# Editing a nanobody against a Stappia acyl dehydratase

The nanobody covered an exposed strand of the acyl dehydratase from Stappia, together with neighbouring helical surface and a small patch where a helix meets a loop. The structures and binding effects described here, however plausible, are only computed predictions, with no measurement behind them.

Target sequence (possibly one domain of the protein): MADAGPVFTVGDRLLSGNARHLPARDIEAYADASGDRNPIHLDDSAAQGVGLPGSIVHGMLVMGQFEAALCAWRAGLTIQTLQTRFLRPLPVGATIHVEGRIAKVLDARSAIVRLSVRDDEGHTICVGDATVSV

Starting nanobody: QVQLVESGGGSVQAGGSLRLSCAASGVVSSLDTMGWFRQAPGKQREFVAAIKIRTGNTYYADSVKGRFTITRDNAKNTMYLQMDSLKPEDTAVYYCNAVSKEDPHTFTMYWGQGTQVTVSS

Computed backbone of the complex, before any changes:
Amino acid sequence: MADAGPVFTVGDRLLSGNARHLPARDIEAYADASGDRNPIHLDDSAAQGVGLPGSIVHGMLVMGQFEAALCAWRAGLTIQTLQTRFLRPLPVGATIHVEGRIAKVLDARSAIVRLSVRDDEGHTICVGDATVSV
Amino acid sequence: QVQLVESGGGSVQAGGSLRLSCAASGVVSSLDTMGWFRQAPGKQREFVAAIKIRTGNTYYADSVKGRFTITRDNAKNTMYLQMDSLKPEDTAVYYCNAVSKEDPHTFTMYWGQGTQVTVSS
């Protein structure tokens, strides 16, 4: 699959073939590892008390899915910056898909990748812009 | 717009110590978290340690607990990683990482260029 063409081409897609399931057990493990034990992530009643339908996944855990997808997409890829804007809370237990595409080529070795996380119902959970290089 | 500069890497014998520094500059008032990751040849980048800016709470990967200590000098916007009792498996490029929270829904993650740590038997 080696290609003599440019390293990055506008429109090239990040291929994420597998959906990611985020069960409560994974959220509990993340809360322990990160130290973010805000009850809106762990307790449905606490989340409902602030107007959410139930417990939600940590924003930083969702943001980490972009990083994982980028590194799996291109070996040796360096992420310089990753900006993420959260549009919708993601319920604990959801299944998500990460998508991306090269939105802009900055030079021969760097680009901006536009990313999104969508749930199984087609809602966009968050969008991201990553500046990457090889 | 945060810039991160690591220093303090080098070579040391097993059982030795090193201290890494990461200086943050630019728009640092919105920093939420700073930390360290490392990547050994042929392995995925892995979490090492982090510190929450507001609270000072620290977090460590199990593989480094008791040996590594993360601290921060608020006046200098500089984070340190004291690495004691170093082992050959600690050999890696160490990356400084920071997360800023620009508003309730927008987070930006920044990475440094990395500094090599080599621990020989």

Residues are numbered sequentially along each chain, not by an antibody scheme. In the starting model, the binder's CDR3 and the framework residue Trp111 ran alongside target residues Ile79 to Phe86, joined to them by backbone hydrogen bonds. Such pairing sends successive side chains in opposite directions: binder residues 107 and 109 faced the target's helical methionines, while 106, 108 and 110 lay over its polar Gln83 and Thr81. Every edit below was made to the binder.

## 1. p.Thr106Glu and p.Phe107Leu

With p.Thr106Glu and p.Phe107Leu in CDR3, predicted affinity fell sharply from the start. Thr106 had rested against target Gln83, and Phe107 against Met63 and Phe86, but the edited binder could not be placed reliably. Either the added charge or the lost ring could have been responsible. Neither edit was kept.

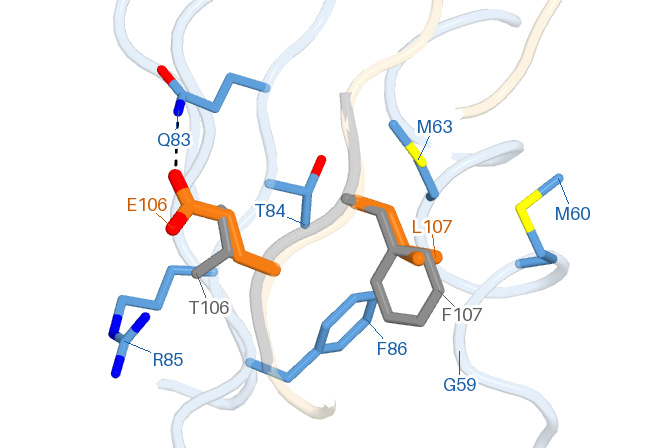
Edits p.Thr106Glu and p.Phe107Leu near target Met63, Gln83 and Phe86, with old side chains gray, new ones orange and target residues blue. Throughout, dashed lines are the polar contacts of just the one model drawn; the text follows the consensus of the predictions, so the two can differ.

## 2. p.Met109Lys

The CDR3 edit p.Met109Lys raised predicted affinity. Like methionine, lysine touched target Met63 and made a backbone hydrogen bond with Leu82, but it also formed a salt bridge with Glu67. Lysine probably suited the site because its hydrocarbon stem can cover a nonpolar patch while its charged tip reaches an acid. This became the best design so far.

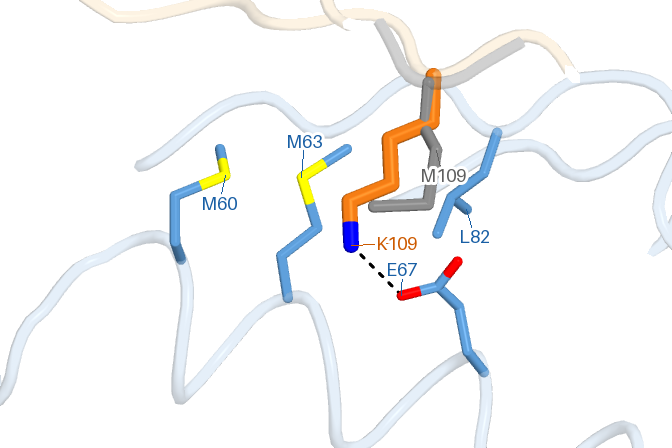
Edit p.Met109Lys with target Met60, Met63, Glu67 and Leu82.

## 3. p.Phe107Leu

Predicted affinity held steady when p.Phe107Leu was made alone. Leucine kept phenylalanine's contacts with target Met60, Met63 and Phe86 and its backbone bond to Thr84, while binder Lys109 gained contact with Met60. An aromatic ring seemed dispensable, making Glu106, or the combination, the likelier problem in design 1. Phe107 stayed.

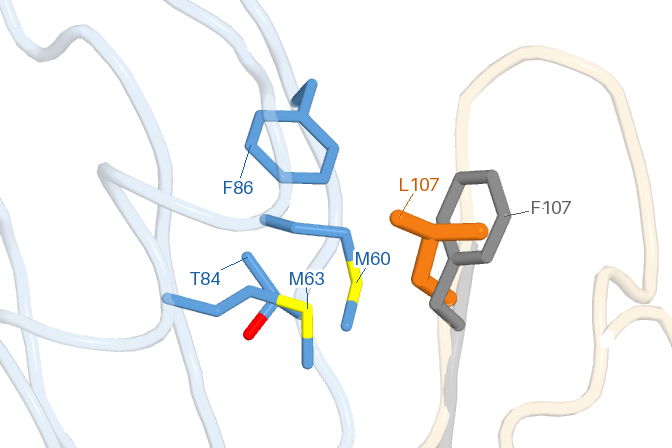
Edit p.Phe107Leu among target Met60, Met63, Thr84 and Phe86.

## 4. p.Phe107Tyr

At the same position, p.Phe107Tyr left predicted affinity about level. Tyrosine preserved the same target contacts, and binder Lys109 again touched Met60. The hydrophobic patch apparently accepted the extra hydroxyl without rewarding it, and the edit was not carried forward.

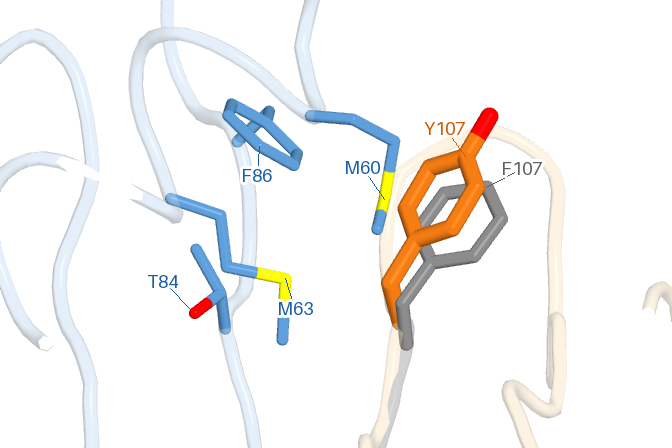
Edit p.Phe107Tyr beside target Met60, Met63, Thr84 and Phe86.

## 5. p.Thr108Ala and p.Lys109Ser

Pairing p.Thr108Ala with p.Lys109Ser in CDR3 brought a large fall in predicted affinity, and no dependable complex emerged. Alanine lacks the hydroxyl with which threonine could hydrogen-bond to target Gln83, and serine is too short and uncharged to replace lysine against Met63 and Glu67. Their separate costs were unclear, and both were dropped.

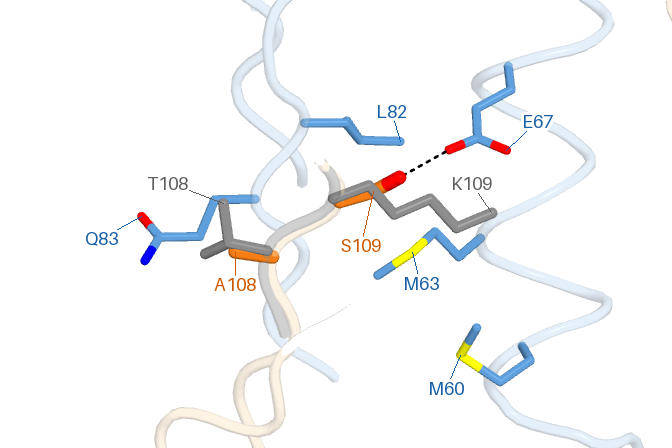
Edits p.Thr108Ala and p.Lys109Ser near target Met63, Glu67, Leu82 and Gln83.

## 6. p.Glu102Asp and p.Tyr110Leu

Predicted affinity fell with the CDR3 edits p.Glu102Asp and p.Tyr110Leu. Asp102 hydrogen-bonded to target Gln83, which Glu102 had only grazed, and Leu110 still lay against Thr81. The contacts did not explain the fall, though leucine may cover the strand less well than a flat ring. Both edits were discarded.

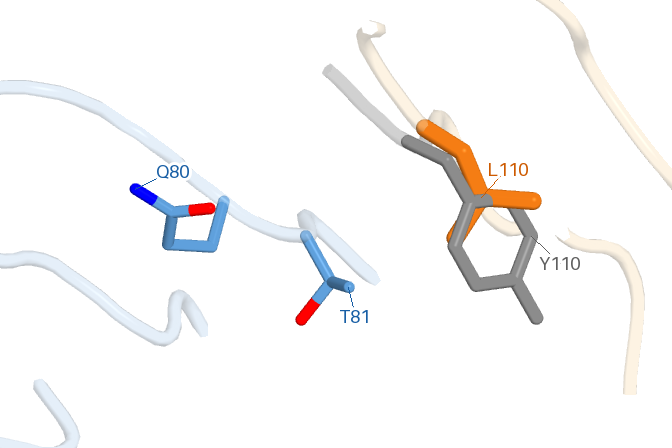
Edit p.Tyr110Leu with target Gln80 and Thr81.

## 7. p.Thr106Asn and p.Tyr110Glu

Combining p.Thr106Asn and p.Tyr110Glu lowered predicted affinity steeply. The binding arrangement became uncertain, leaving no successors to inspect for the contacts of Thr106 with target Gln83 and Tyr110 with Thr81. Both new residues favor strands less than the old ones, which may have weakened the pairing. Design 2 remained the best so far.

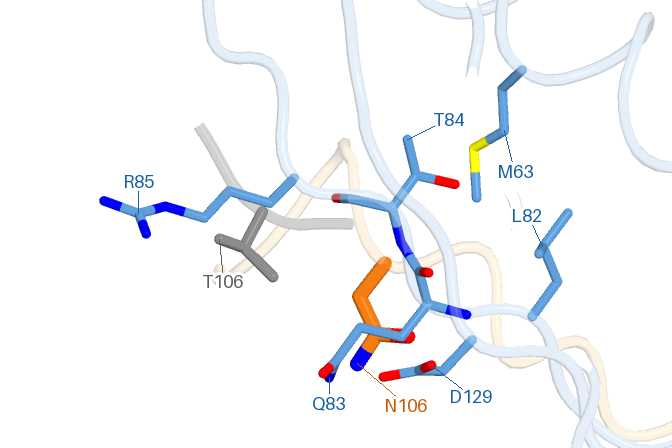
Edit p.Thr106Asn, laid onto the earlier design's pose, near target Gln83, Thr84 and Arg85.

## 8. p.His105Glu and p.Lys109Tyr

The CDR3 pair p.His105Glu and p.Lys109Tyr also sent predicted affinity far down, with no trustworthy placement on the target. His105 had bonded to target Phe86 through its backbone, which glutamate could in principle still do. Tyrosine, however, could not reproduce lysine's salt bridge with Glu67. That was a plausible but unisolated cause, and neither edit was retained.

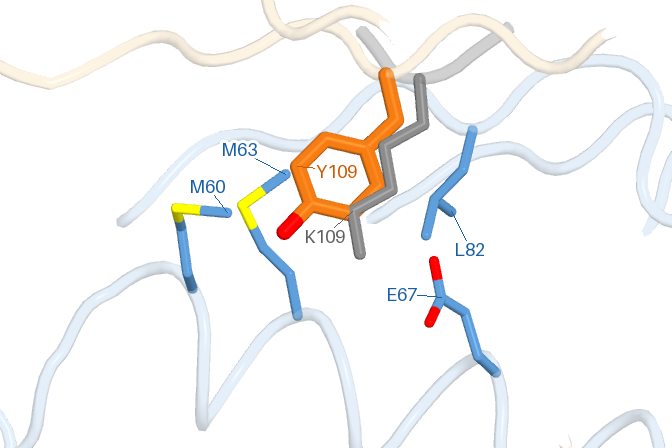
Edit p.Lys109Tyr beside target Met60, Met63, Glu67 and Leu82.

## 9. p.Thr108Gly

On its own, p.Thr108Gly caused a large drop in predicted affinity and left the binder without a settled position. Thr108 had both touched and hydrogen-bonded to target Gln83. Glycine removes the side chain and loosens the backbone, probably a costly change in the middle of a paired strand. Threonine was kept.

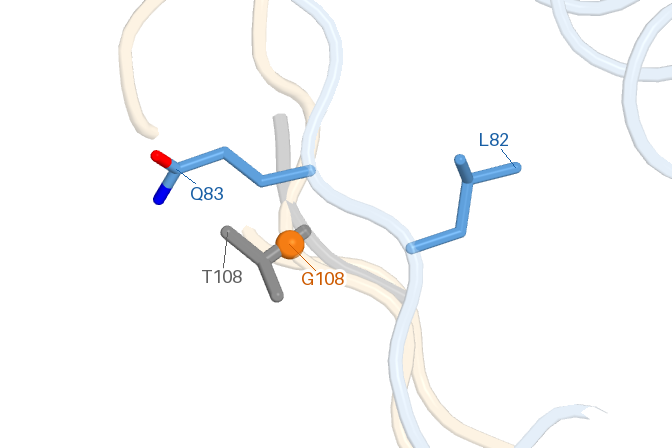
Edit p.Thr108Gly, laid onto the earlier design's pose, by target Leu82 and Gln83.

## 10. p.Asp32Leu and p.Phe107Tyr

With p.Asp32Leu in CDR1 and p.Phe107Tyr in CDR3, predicted affinity rose. Neither residue at position 32 touched the target consistently. Tyr107 kept target Met63, Phe86 and the backbone bond to Thr84, but lost Met60. Since tyrosine alone had been neutral, the gain probably involved Leu32, by a route the contacts did not reveal. Both edits entered the best design so far.

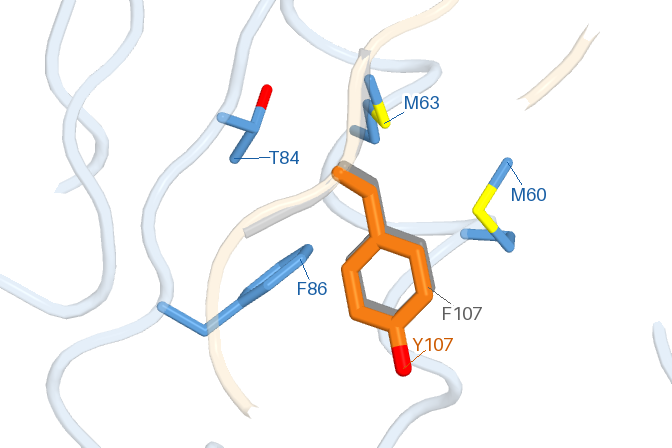
Edit p.Phe107Tyr with target Met60, Met63, Thr84 and Phe86.

## 11. p.Tyr59Leu and p.Pro104Gln

Predicted affinity rose with p.Tyr59Leu in CDR2 and p.Pro104Gln in CDR3. Tyr59 had touched target Ser34 and Gly35 at the start but no longer did so steadily, and leucine restored that contact. Position 104 had no lasting target contact before or after. A closer fit at 59 or a less constrained CDR3 could each have helped, and both edits were carried forward.

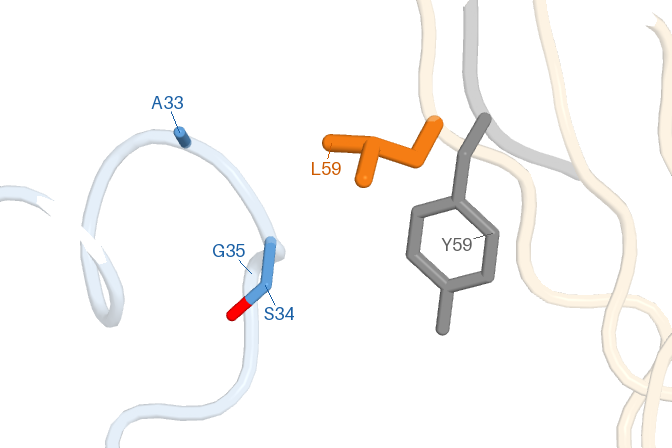
Edit p.Tyr59Leu next to target Ala33, Ser34 and Gly35.

## 12. p.Asp103Tyr and p.Tyr110Ala

The CDR3 edits p.Asp103Tyr and p.Tyr110Ala reduced predicted affinity. In the best design so far, Asp103 formed a salt bridge with target Arg85, whereas tyrosine found no stable partner. Ala110 only brushed Gln80 and Thr81, and binder Thr108 no longer nestled against Gln83. New contacts from binder His105 to Phe86 and Trp111 to Glu67 apparently did not compensate. The pair was set aside.

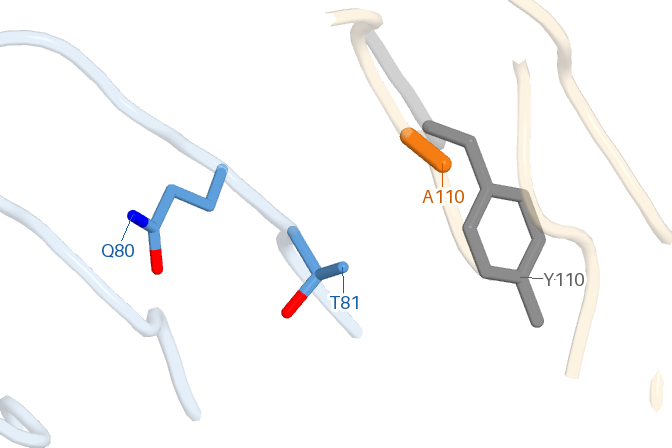
Edit p.Tyr110Ala over target Gln80 and Thr81.

## 13. p.Asp103Tyr and p.Tyr107Val

When p.Asp103Tyr was joined by p.Tyr107Val, predicted affinity fell. The salt bridge to target Arg85 was again lost. Valine kept Phe86 and the backbone bond to Thr84, touching Met63 where tyrosine in the preceding best design had touched Met60. The missing charge was a likely cause, although valine's smaller size may have contributed. Neither edit was adopted.

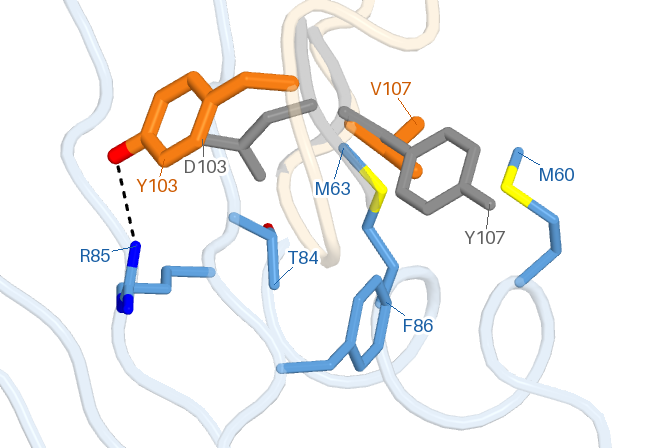
Edits p.Asp103Tyr and p.Tyr107Val near target Met60, Met63, Arg85 and Phe86.

## 14. p.Thr106Asn

Made singly, p.Thr106Asn lowered predicted affinity. Thr106 had lain against target Gln83 and hydrogen-bonded to Arg85. Asparagine merely touched Arg85, and binder Thr108 lost its hydrogen bond to Gln83. Threonine's short, branched side chain seemed to help organize this polar cluster, and it stayed. The larger fall in design 7 suggested an added cost from Glu110, though the backgrounds differed.

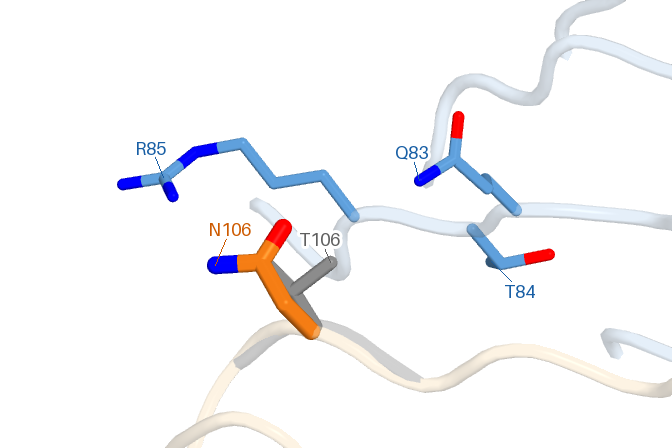
Edit p.Thr106Asn with target Gln83, Thr84 and Arg85.

## 15. p.Val99Asp and p.Asp103Trp

A large fall in predicted affinity followed p.Val99Asp and p.Asp103Trp in CDR3. Valine had only skimmed target Met60, while aspartate pressed against it, putting a charge on a nonpolar surface. Trp103 gave up the Arg85 salt bridge and made no steady contact in its place. Both changes probably cost something, and both were rejected.

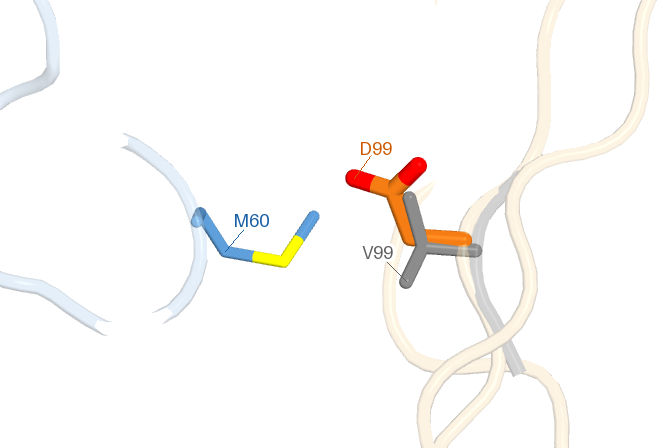
Edit p.Val99Asp against target Met60.

## 16. p.His105Pro and p.Thr106His

With p.His105Pro and p.Thr106His, predicted affinity dropped heavily and no reliable pose remained. Proline restricts the backbone and lacks an amide hydrogen, which may have disrupted the bond from position 105 to target Phe86. Histidine is much bulkier than the threonine that had fitted against Gln83 and Arg85. Neither edit was kept.

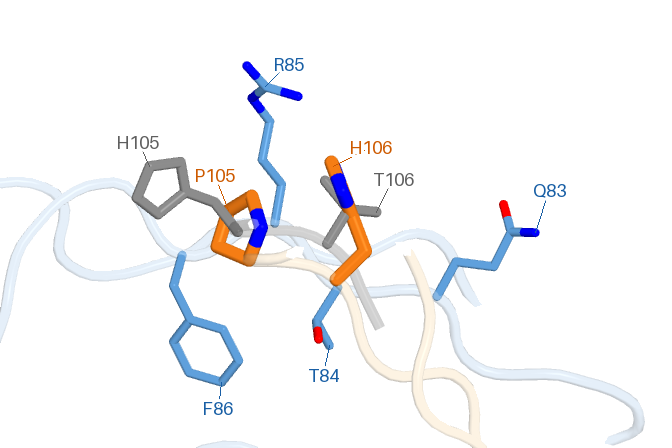
Edits p.His105Pro and p.Thr106His along target Gln83, Thr84, Arg85 and Phe86.

## The final design

Design 11 was the best overall, carrying p.Asp32Leu, p.Tyr59Leu, p.Pro104Gln, p.Phe107Tyr and p.Met109Lys. Its predicted affinity was far above that of the start, and its interface was modelled with confidence.

Final nanobody: QVQLVESGGGSVQAGGSLRLSCAASGVVSSLLTMGWFRQAPGKQREFVAAIKIRTGNTLYADSVKGRFTITRDNAKNTMYLQMDSLKPEDTAVYYCNAVSKEDQHTYTKYWGQGTQVTVSS

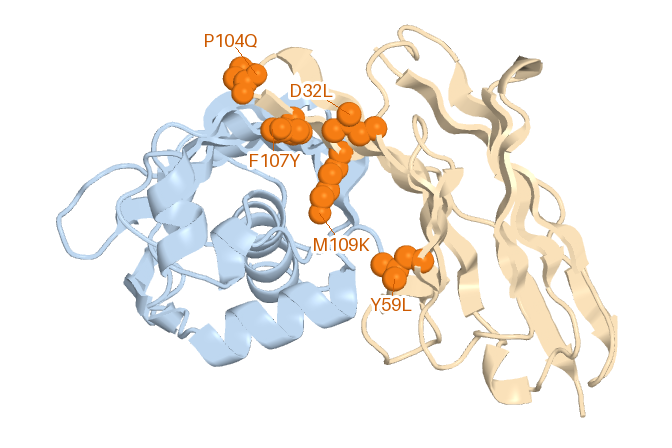
The whole final complex, with the target pale blue, the binder pale orange and side chains that differ from the start as orange spheres.

## What the target wants from a binder

The predictions favored an intact strand pairing, with binder residues 105, 107, 109 and 111 bonded through their backbones to target Phe86, Thr84, Leu82 and Gln80. On the helix-facing side, they favored lysine at 109, spanning Met63 and Glu67, and a sizeable hydrophobic residue at 107, where phenylalanine, leucine and tyrosine were comparable. On the polar side, they favored threonines at 106 and 108 around Gln83.

Support was less direct for aspartate at 103 opposite target Arg85, tyrosine at 110 over Thr81, and leucine at 59 against Ser34 and Gly35, because these positions changed only in pairs. Leu32 and Gln104 accompanied gains without steady target contact, and Trp111, against Ile79, was never varied.

The predictions argued against glycine at 108 and asparagine at 106. More tentatively, they disfavored proline at 105, an acid at 99 beside target Met60, and any trade of the salt bridges to Glu67 or Arg85 for aromatic bulk.